Target, a response regulator transcription factor from Oxalobacteraceae: MKKIRVLITDDHELFRRALRYLLEADPAIDVIGEASSGQEACDMAKERLAQVVCVDWRMAKMDGIETIQRLITVMPQIKIIALSAGFEHGTEAKMLAAGADIYINKEDVSGKLLPAIHAFFPRRKLVDGVAPHSGVADI

Starting design, a 76-residue minibinder: MSKEELIEKLIKLFDELTKKHPGNPGLRVFLKAMIERIINKGKIPGIDEFYKLLAKEGIGDDVKEFFELLKELAEQ

The predicted pose of the binder on its target:
Amino acid sequence: MKKIRVLITDDHELFRRALRYLLEADPAIDVIGEASSGQEACDMAKERLAQVVCVDWRMAKMDGIETIQRLITVMPQIKIIALSAGFEHGTEAKMLAAGADIYINKEDVSGKLLPAIHAFFPRRKLVDGVAPHSGVADI
Amino acid sequence: MSKEELIEKLIKLFDELTKKHPGNPGLRVFLKAMIERIINKGKIPGIDEFYKLLAKEGIGDDVKEFFELLKELAEQ
């Protein structure tokens, strides 16, 4: 069964590891990598065929908005979840305007992140467990 | 202590720790995921490395009892 390929872009080690730990508990998700820069994120997303990227607004050396724009240029079909602590004025609007598909406050990721990822791929959930023999394997 | 009593104590400590550190969403996400994993799978591979990560954040003393309970549950 194909998993949803998720890339994490965040430079806060504790939060990044917490996010990976949360995502890896879901058997439908494959965390394909972690990036700490916009260039690394773009390279990994393309090389590893990321379907979803979680992008933190506040990275020490990289603008999250710039990262979103680069990702869309390289992979126009990629789904982007923008994350922030939620207390910076105007951050949500800026990240959505840059092309993020959804914004989630970091306080809410435990309840909102997994449902948001699954909402991008609603039919994967319905075929989980037993692949339709004729529909998935084109031999 | 019974498995159920240990889990109840873990949840109580989780609530206390997240109230003490309201500006640390990484802590809340991490502790909750560990509780869920120990309940569902009975083990947390790399548990000492996770403790070191939290100690690096300066909250090692705060989470010490939580991790001791996780280890006790993993042994049952």
């Amino acid at each position: 069964m194909k998993k949803i390929r998720v890339l994490i872009t965040d430079d806060h080690e504790l939060f990044r590891r917490a996010l990976r730990y949360l995502l890896e508990a879901d058997p439908a998700i494959d965390v394909i990598g972690e990036a700490s820069s916009g260039q690394e994120a773009c390279d990994m997303a393309k090389e590893r065929l990321a379907q979803v990227v979680c992008v933190d607004w506040r990275m020490a050396k990289m603008d999250g908005i710039e990262t979103i724009q680069r990702l869309i240029t390289v992979m126009p079909q990629i789904k982007i979840i923008a994350l922030s602590a939620g207390f910076e004025h105007g951050t949500e609007a800026k990240m959505l305007a840059a092309g993020a598909d959804i914004y989630i406050n970091k306080e809410d990721v435990s309840g909102k992140l997994l449902p948001a990822i699954h909402a991008f791929f609603p039919r994967r959930k319905l075929v989980d467990g037993v692949a339709p023999h004729s529909g998935v394997a084109d031999i | 202590m019974s498995k159920e009593e240990l889990i109840e104590k873990l949840i109580k400590l989780f609530d206390e720790l997240t109230k003490k550190h309201p500006g640390n969403p990484g802590l809340r996400v991490f502790l909750k995921a560990m509780i869920e994993r120990i309940i569902n799978k009975g083990k947390i591979p790399g548990i000492d490395e996770f403790y070191k990560l939290l100690a690096k954040e300066g909250i090692g003393d705060d989470v010490k009892e939580f991790f001791e309970l996780l280890k006790e549950l993993a042994e049952q």

The site is a mostly helical patch of the target, with the hydrophobic L14, F15, A18, Y21 and V109 bordered by the charged E13, R17, K106 and E107. Binder helix 2 lies across it: P25 rests on target F15 and K106, V29 and F30 meet A18, and A33, M34 and R37 gather around Y21. Binder helix 3 covers target E13, L14, R17 and Y21, mainly through F50, L53, L54 and E57.

All structures and changes in binding here are computational predictions, and none has been checked by experiment. Each step mutates the binder and is compared with the template, meaning the best design so far.

Step 1, R28Q+V29Q, underperforms badly in silico. In the template, binder R28 forms a salt bridge with target E107, and V29 sits against A18 and V109. The variant has no reliable docked structure. Removing a charge pair and putting a polar amide into a greasy spot could both cost binding, and their effects cannot be separated here.

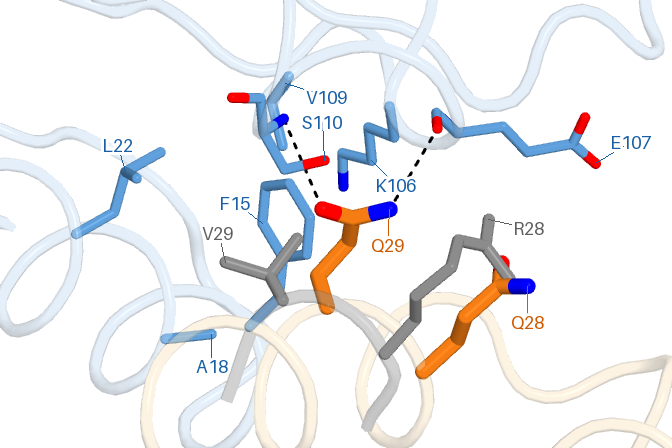
R28Q+V29Q near target F15, A18, E107 and V109, with old side chains in gray, new ones in orange and target residues in blue. In every panel, a dashed line is a polar contact in that particular model; the description keeps to bonds found in a majority of the models.

Step 2, M34L+L54A, is predicted to bind worse. Binder M34 leans on target Y21 and L54 on L14, whereas the variant cannot be placed with confidence. Branched leucine may fit the ring less well than flexible methionine, and alanine probably leaves L14 less covered.

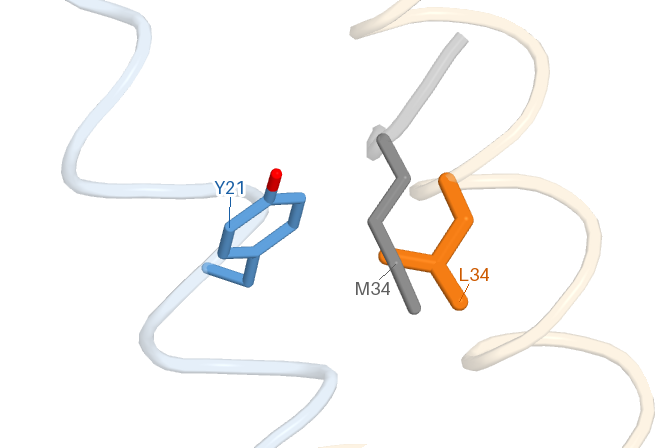
M34L beside target Y21.

With I11K+G46K in step 3, predicted affinity is higher, and the variant becomes the template. Neither position, in helix 1 and the loop before helix 3 respectively, touches the target consistently before or after. The contacts therefore do not explain the gain, though added positive charge or a change in the loop's shape might.

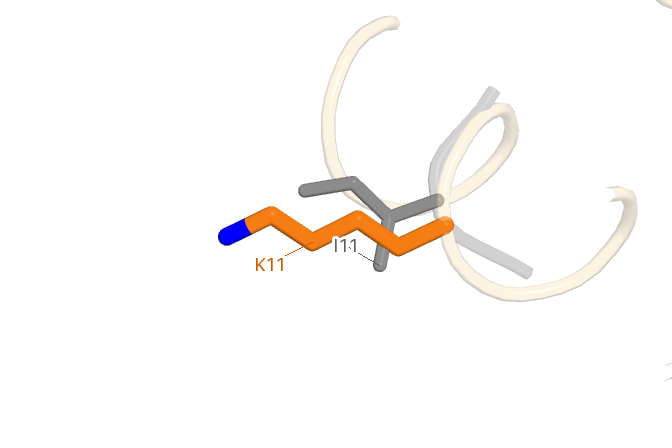
I11K, with no target residue near enough to show.

Step 4, M34E+E57A, is expected to hurt a great deal. Binder M34 had been against target Y21 and E57 against L14, and no dependable binding arrangement remains. A carboxylate is a poor substitute for methionine on an aromatic ring, while alanine lacks the length that lets glutamate reach the leucine. Either could be responsible.

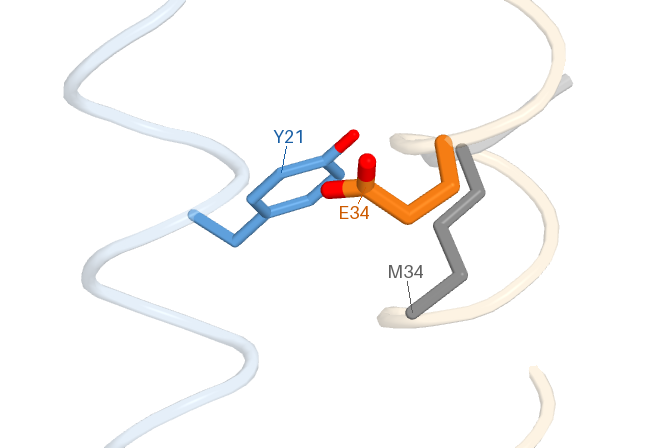
M34E beside target Y21, with the variant overlaid on the earlier design's pose.

F50N, in step 5, leaves predicted affinity about the same, so the template stays. Binder F50 lies against target Y21, and asparagine keeps that contact while adding hydrogen bonds to R17 and Y21. Elsewhere, binder K32 picks up target S110 and A33 slips off Y21. The polar bonds plausibly make up for the lost ring surface.

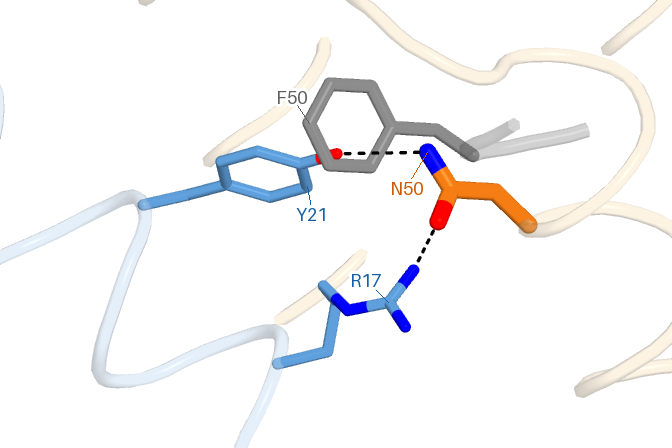
F50N with target R17 and Y21.

Step 6, N24F+I44Y, is predicted to bind far worse. Both are loop positions at the fringe of the interface, with binder N24 grazing target L14 and E107, and I44 grazing Y21. The variant has no credible docked pose. Large rings may crowd these edges, or losing the asparagine may unsettle the start of helix 2.

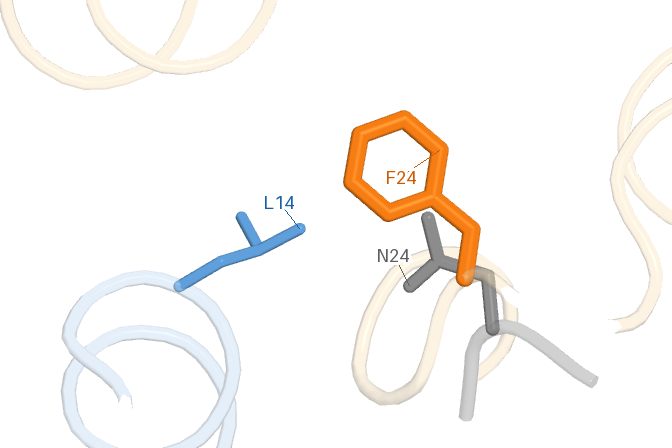
N24F near target L14, with the variant superimposed on the earlier design's pose.

In step 7, R28I+F50M performs on a par with the template in silico and is not kept. Binder I28 trades the salt bridge with target E107 for simple packing, and M50 meets Y21 as phenylalanine did. Binder K32 gains target S110, while L53 loses E13. The salt bridge thus looks dispensable, which shifts suspicion for step 1 toward V29Q without proving the case.

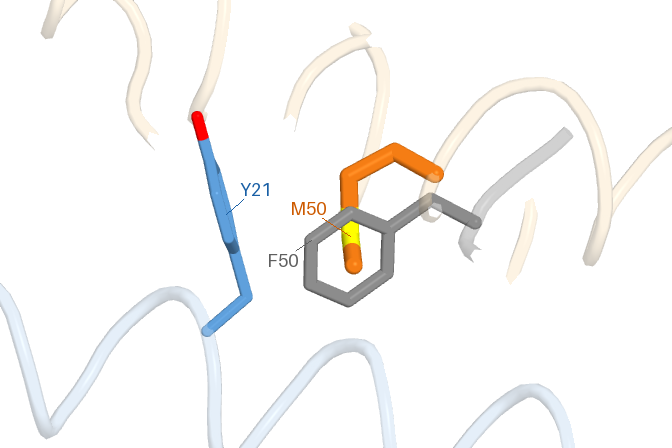
F50M next to target Y21.

Step 8, F14Y+G60A, outperforms the template in silico and replaces it. Neither binder position has a persistent target contact on either side of the change, but K32 now rests on target S110 and R37 on A25. The effect is probably indirect. Alanine favors a helix more than glycine does and could steady helix 4, although the tyrosine in helix 1 may matter just as much.

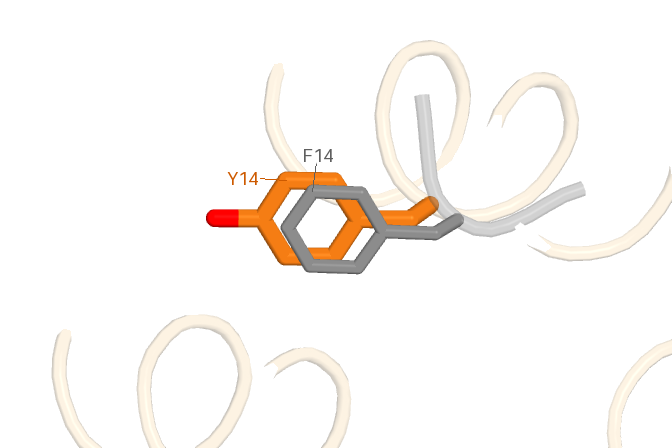
F14Y, which has no target residue close enough to draw.

For I44V+L54M in step 9, predicted affinity is essentially unchanged, and the template holds. Binder position 44 goes from brushing target Y21 to sitting against it, while position 54 goes from solid contact with L14 to a light touch. Both swaps stay hydrophobic, and a small gain may be cancelling a small loss.

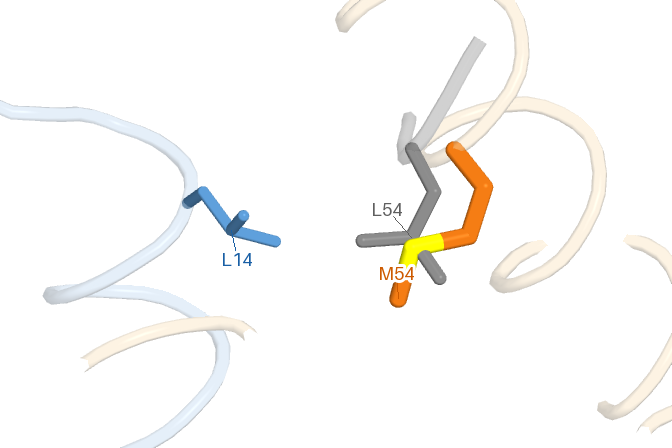
L54M beside target L14.

Step 10, L27A+V29T, lowers predicted affinity. Binder position 27 only skims target L14 with either side chain. T29 keeps valine's contacts with A18 and V109 and adds F15. Binder P45 also gains target Y21 and E49 pairs with R17, while F30 loses L14. Extra contacts need not mean a better design: threonine brings a hydroxyl into nonpolar surroundings, and the smaller A27 may weaken the binder's own packing.

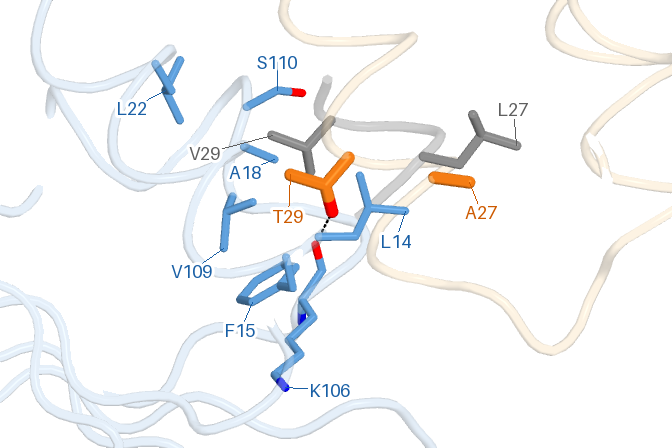
L27A+V29T facing target L14, F15, A18 and V109.

G26M+R28T, in step 11, is expected to hurt severely. Binder G26 lies just off target L14, F15 and A18, and R28 by now makes only a glancing contact with E107. No trustworthy complex emerges for the variant. Since position 28 has already accepted isoleucine, the likelier problem is a long methionine where the helix approaches the target closely, though threonine could contribute.

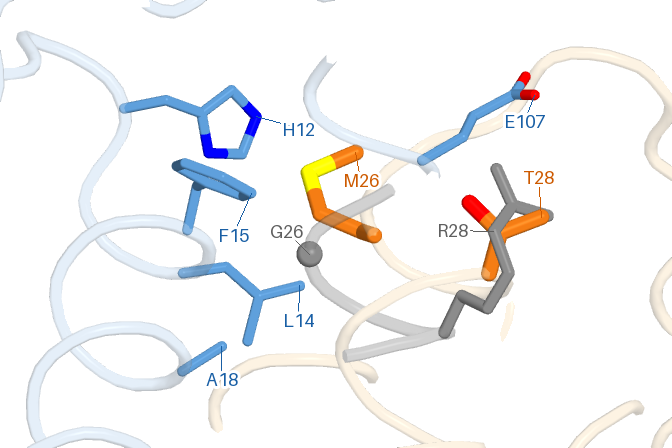
G26M+R28T near target L14, F15, A18 and E107.

Step 12, A33Y+R37Y, has much lower predicted affinity. Binder Y33 still touches target Y21, as alanine did. R37, however, had hydrogen-bonded to the backbone of Y21 and lain against Y21 and A25, and Y37 makes no lasting contact. Binder F30 also comes away from target L14 and A18, while F50 gains A18. The lost arginine bond and extra bulk under the helix are both reasonable explanations.

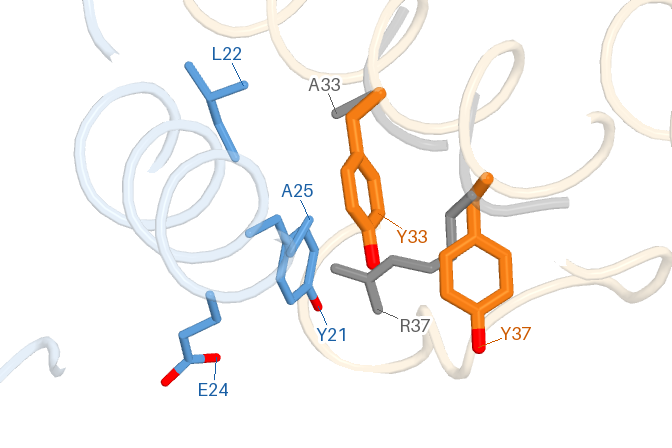
A33Y+R37Y around target Y21, L22, E24 and A25.

Step 13, F30Y+A33M, underperforms in silico. Binder F30 spans target L14, A18 and Y21, whereas Y30 hardly reaches A18. M33 keeps Y21 and extends to L22. Around them, binder F50 gains target L14 and A18 and E49 pairs with R17, but K32 loses S110 and R37 loses A25. This suggests that the added hydroxyl, the longer residue at 33, or both, reseat helix 2 unfavorably.

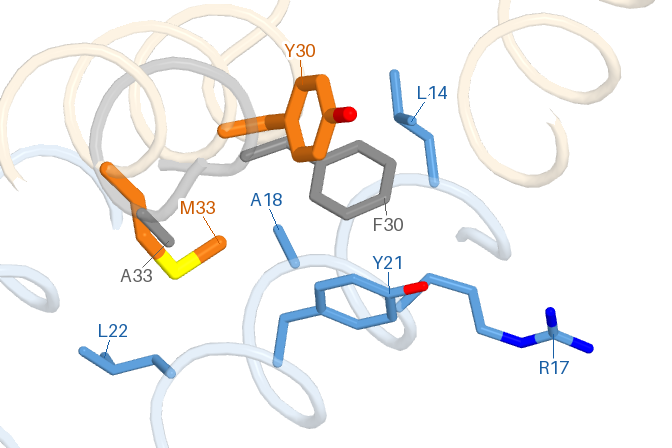
F30Y+A33M against target L14, A18, Y21 and L22.

With R37L+L53E in step 14, the design is predicted to bind much worse. Binder R37 had held target Y21 and A25, and L53 had covered E13, L14 and R17. The variant's placement is too uncertain to read contacts from. Leucine's side chain cannot supply arginine's hydrogen bond, and glutamate at 53 replaces a hydrophobic contact with a charge that target E13 may repel, despite the nearby R17.

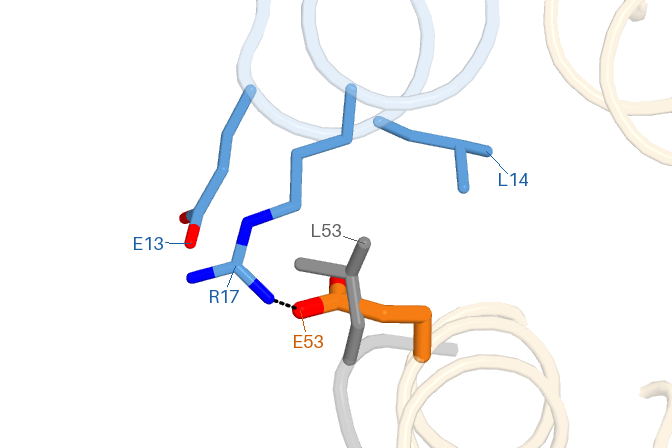
L53E among target E13, L14 and R17.

Step 15, F30Y+E57T, falls far below the template in predicted affinity. Of phenylalanine's contacts with target L14, A18 and Y21, binder Y30 retains only A18. T57 no longer holds L14 as glutamate did, and binder K32 loses target S110. L14 is thus uncovered from both helices. Both designs carrying F30Y do worse, which hints that the hydroxyl is unwelcome, though each has a second mutation.

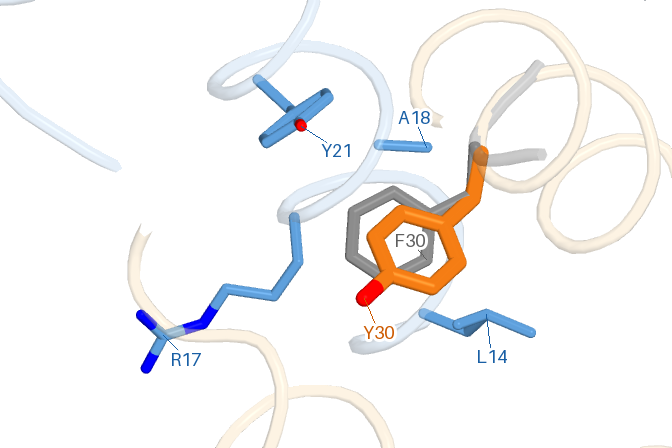
F30Y with target L14, R17, A18 and Y21.

Step 16, P45D, is predicted to bind far better and becomes the template. Neither proline nor aspartate at this binder loop position shows a stable target contact, so the contacts give no reason for the gain. Replacing proline frees the backbone and restores an amide hydrogen, which may let the loop settle differently. Whatever the mechanism, the improvement belongs to this single mutation.

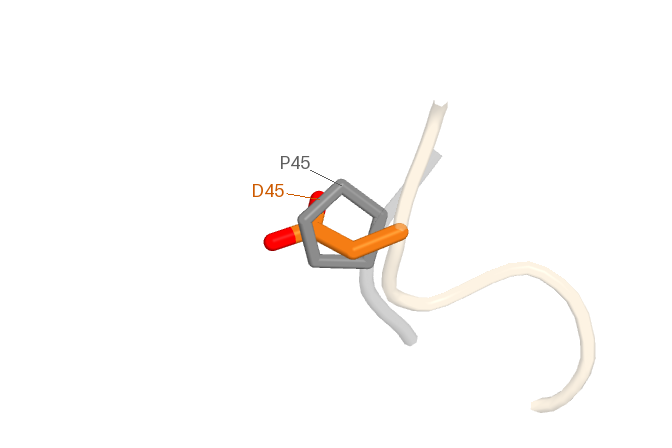
P45D, with no target residue within drawing range.

K32A+E36R, in step 17, is expected to help and is carried forward. Binder K32 had rested on target S110, while A32 only brushes S110 and I139. E36 had no regular partner, but R36 lies along target L22 and V136 and hydrogen-bonds to the backbone of S110. Binder V29 adds target F15, L19 and L22, while F30 gives up L14, A18 and Y21. Arginine suits such a spot, with a long stem for packing and a tip that donates hydrogen bonds. The smaller A32 may make room for it, so the credit goes to the pair.

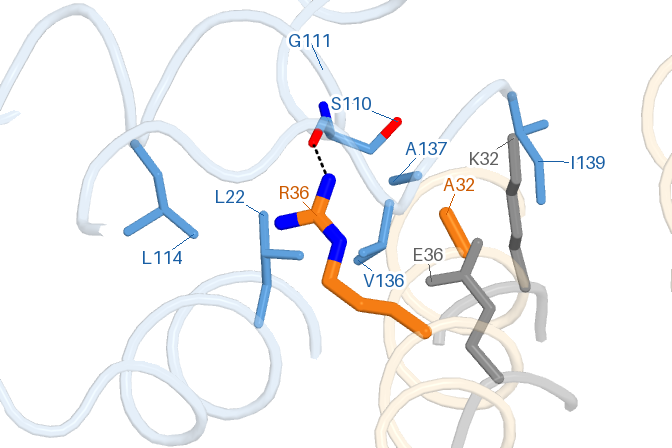
K32A+E36R near target L22, S110, V136 and I139.

This is the best design overall: MSKEELIEKLKKLYDELTKKHPGNPGLRVFLAAMIRRIINKGKIDKIDEFYKLLAKEGIADDVKEFFELLKELAEQ

It carries I11K+F14Y+K32A+E36R+P45D+G46K+G60A, and its predicted affinity is far higher than that of the starting design, with a confidently modelled interface. Some residues that had no partner when introduced now have one. Binder D45 hydrogen-bonds to target Y21, K46 lies against Y21 and forms a salt bridge with E24, and Y14 touches I139. These contacts may help account for the earlier gains, but they were not evident at those steps.

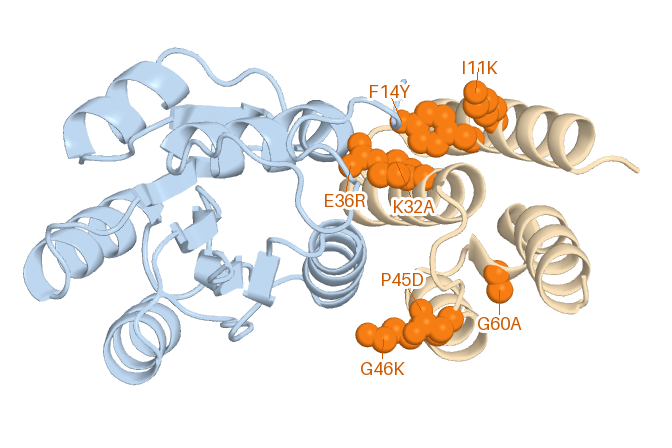
The final complex, with the target in pale blue, the binder in pale orange and side chains that differ from the start as orange spheres.

For this target, the predictions favor a closely fitted helix 2, with P25 on target F15 and K106, glycine at 26, and a compact hydrophobic V29 among target F15, A18, L19, L22 and V109. Target Y21 is the other hub, served by a small A33, a flexible nonpolar M34 and the loop residues D45 and K46. Arginines at binder positions 36 and 37 combine packing with hydrogen bonds to the target backbone. On helix 3, the models favor hydrophobic residues at 53 and 54 and the long E57 over the target's E13, L14 and R17 patch, flanked by salt bridges from binder E49 to target R17 and binder K56 to target E13. Binder positions 28 and 50 appear more forgiving.

The changes to avoid are bulk at binder positions 24, 26, 33 and 44, polar groups at 29 and 30, acids at 34 and 53, shorter side chains at 54 and 57, and loss of R37. These warnings all come from paired mutations, so each is provisional. Positions without a direct contact also deserve attention, since the loop mutation P45D alone gives a large predicted gain.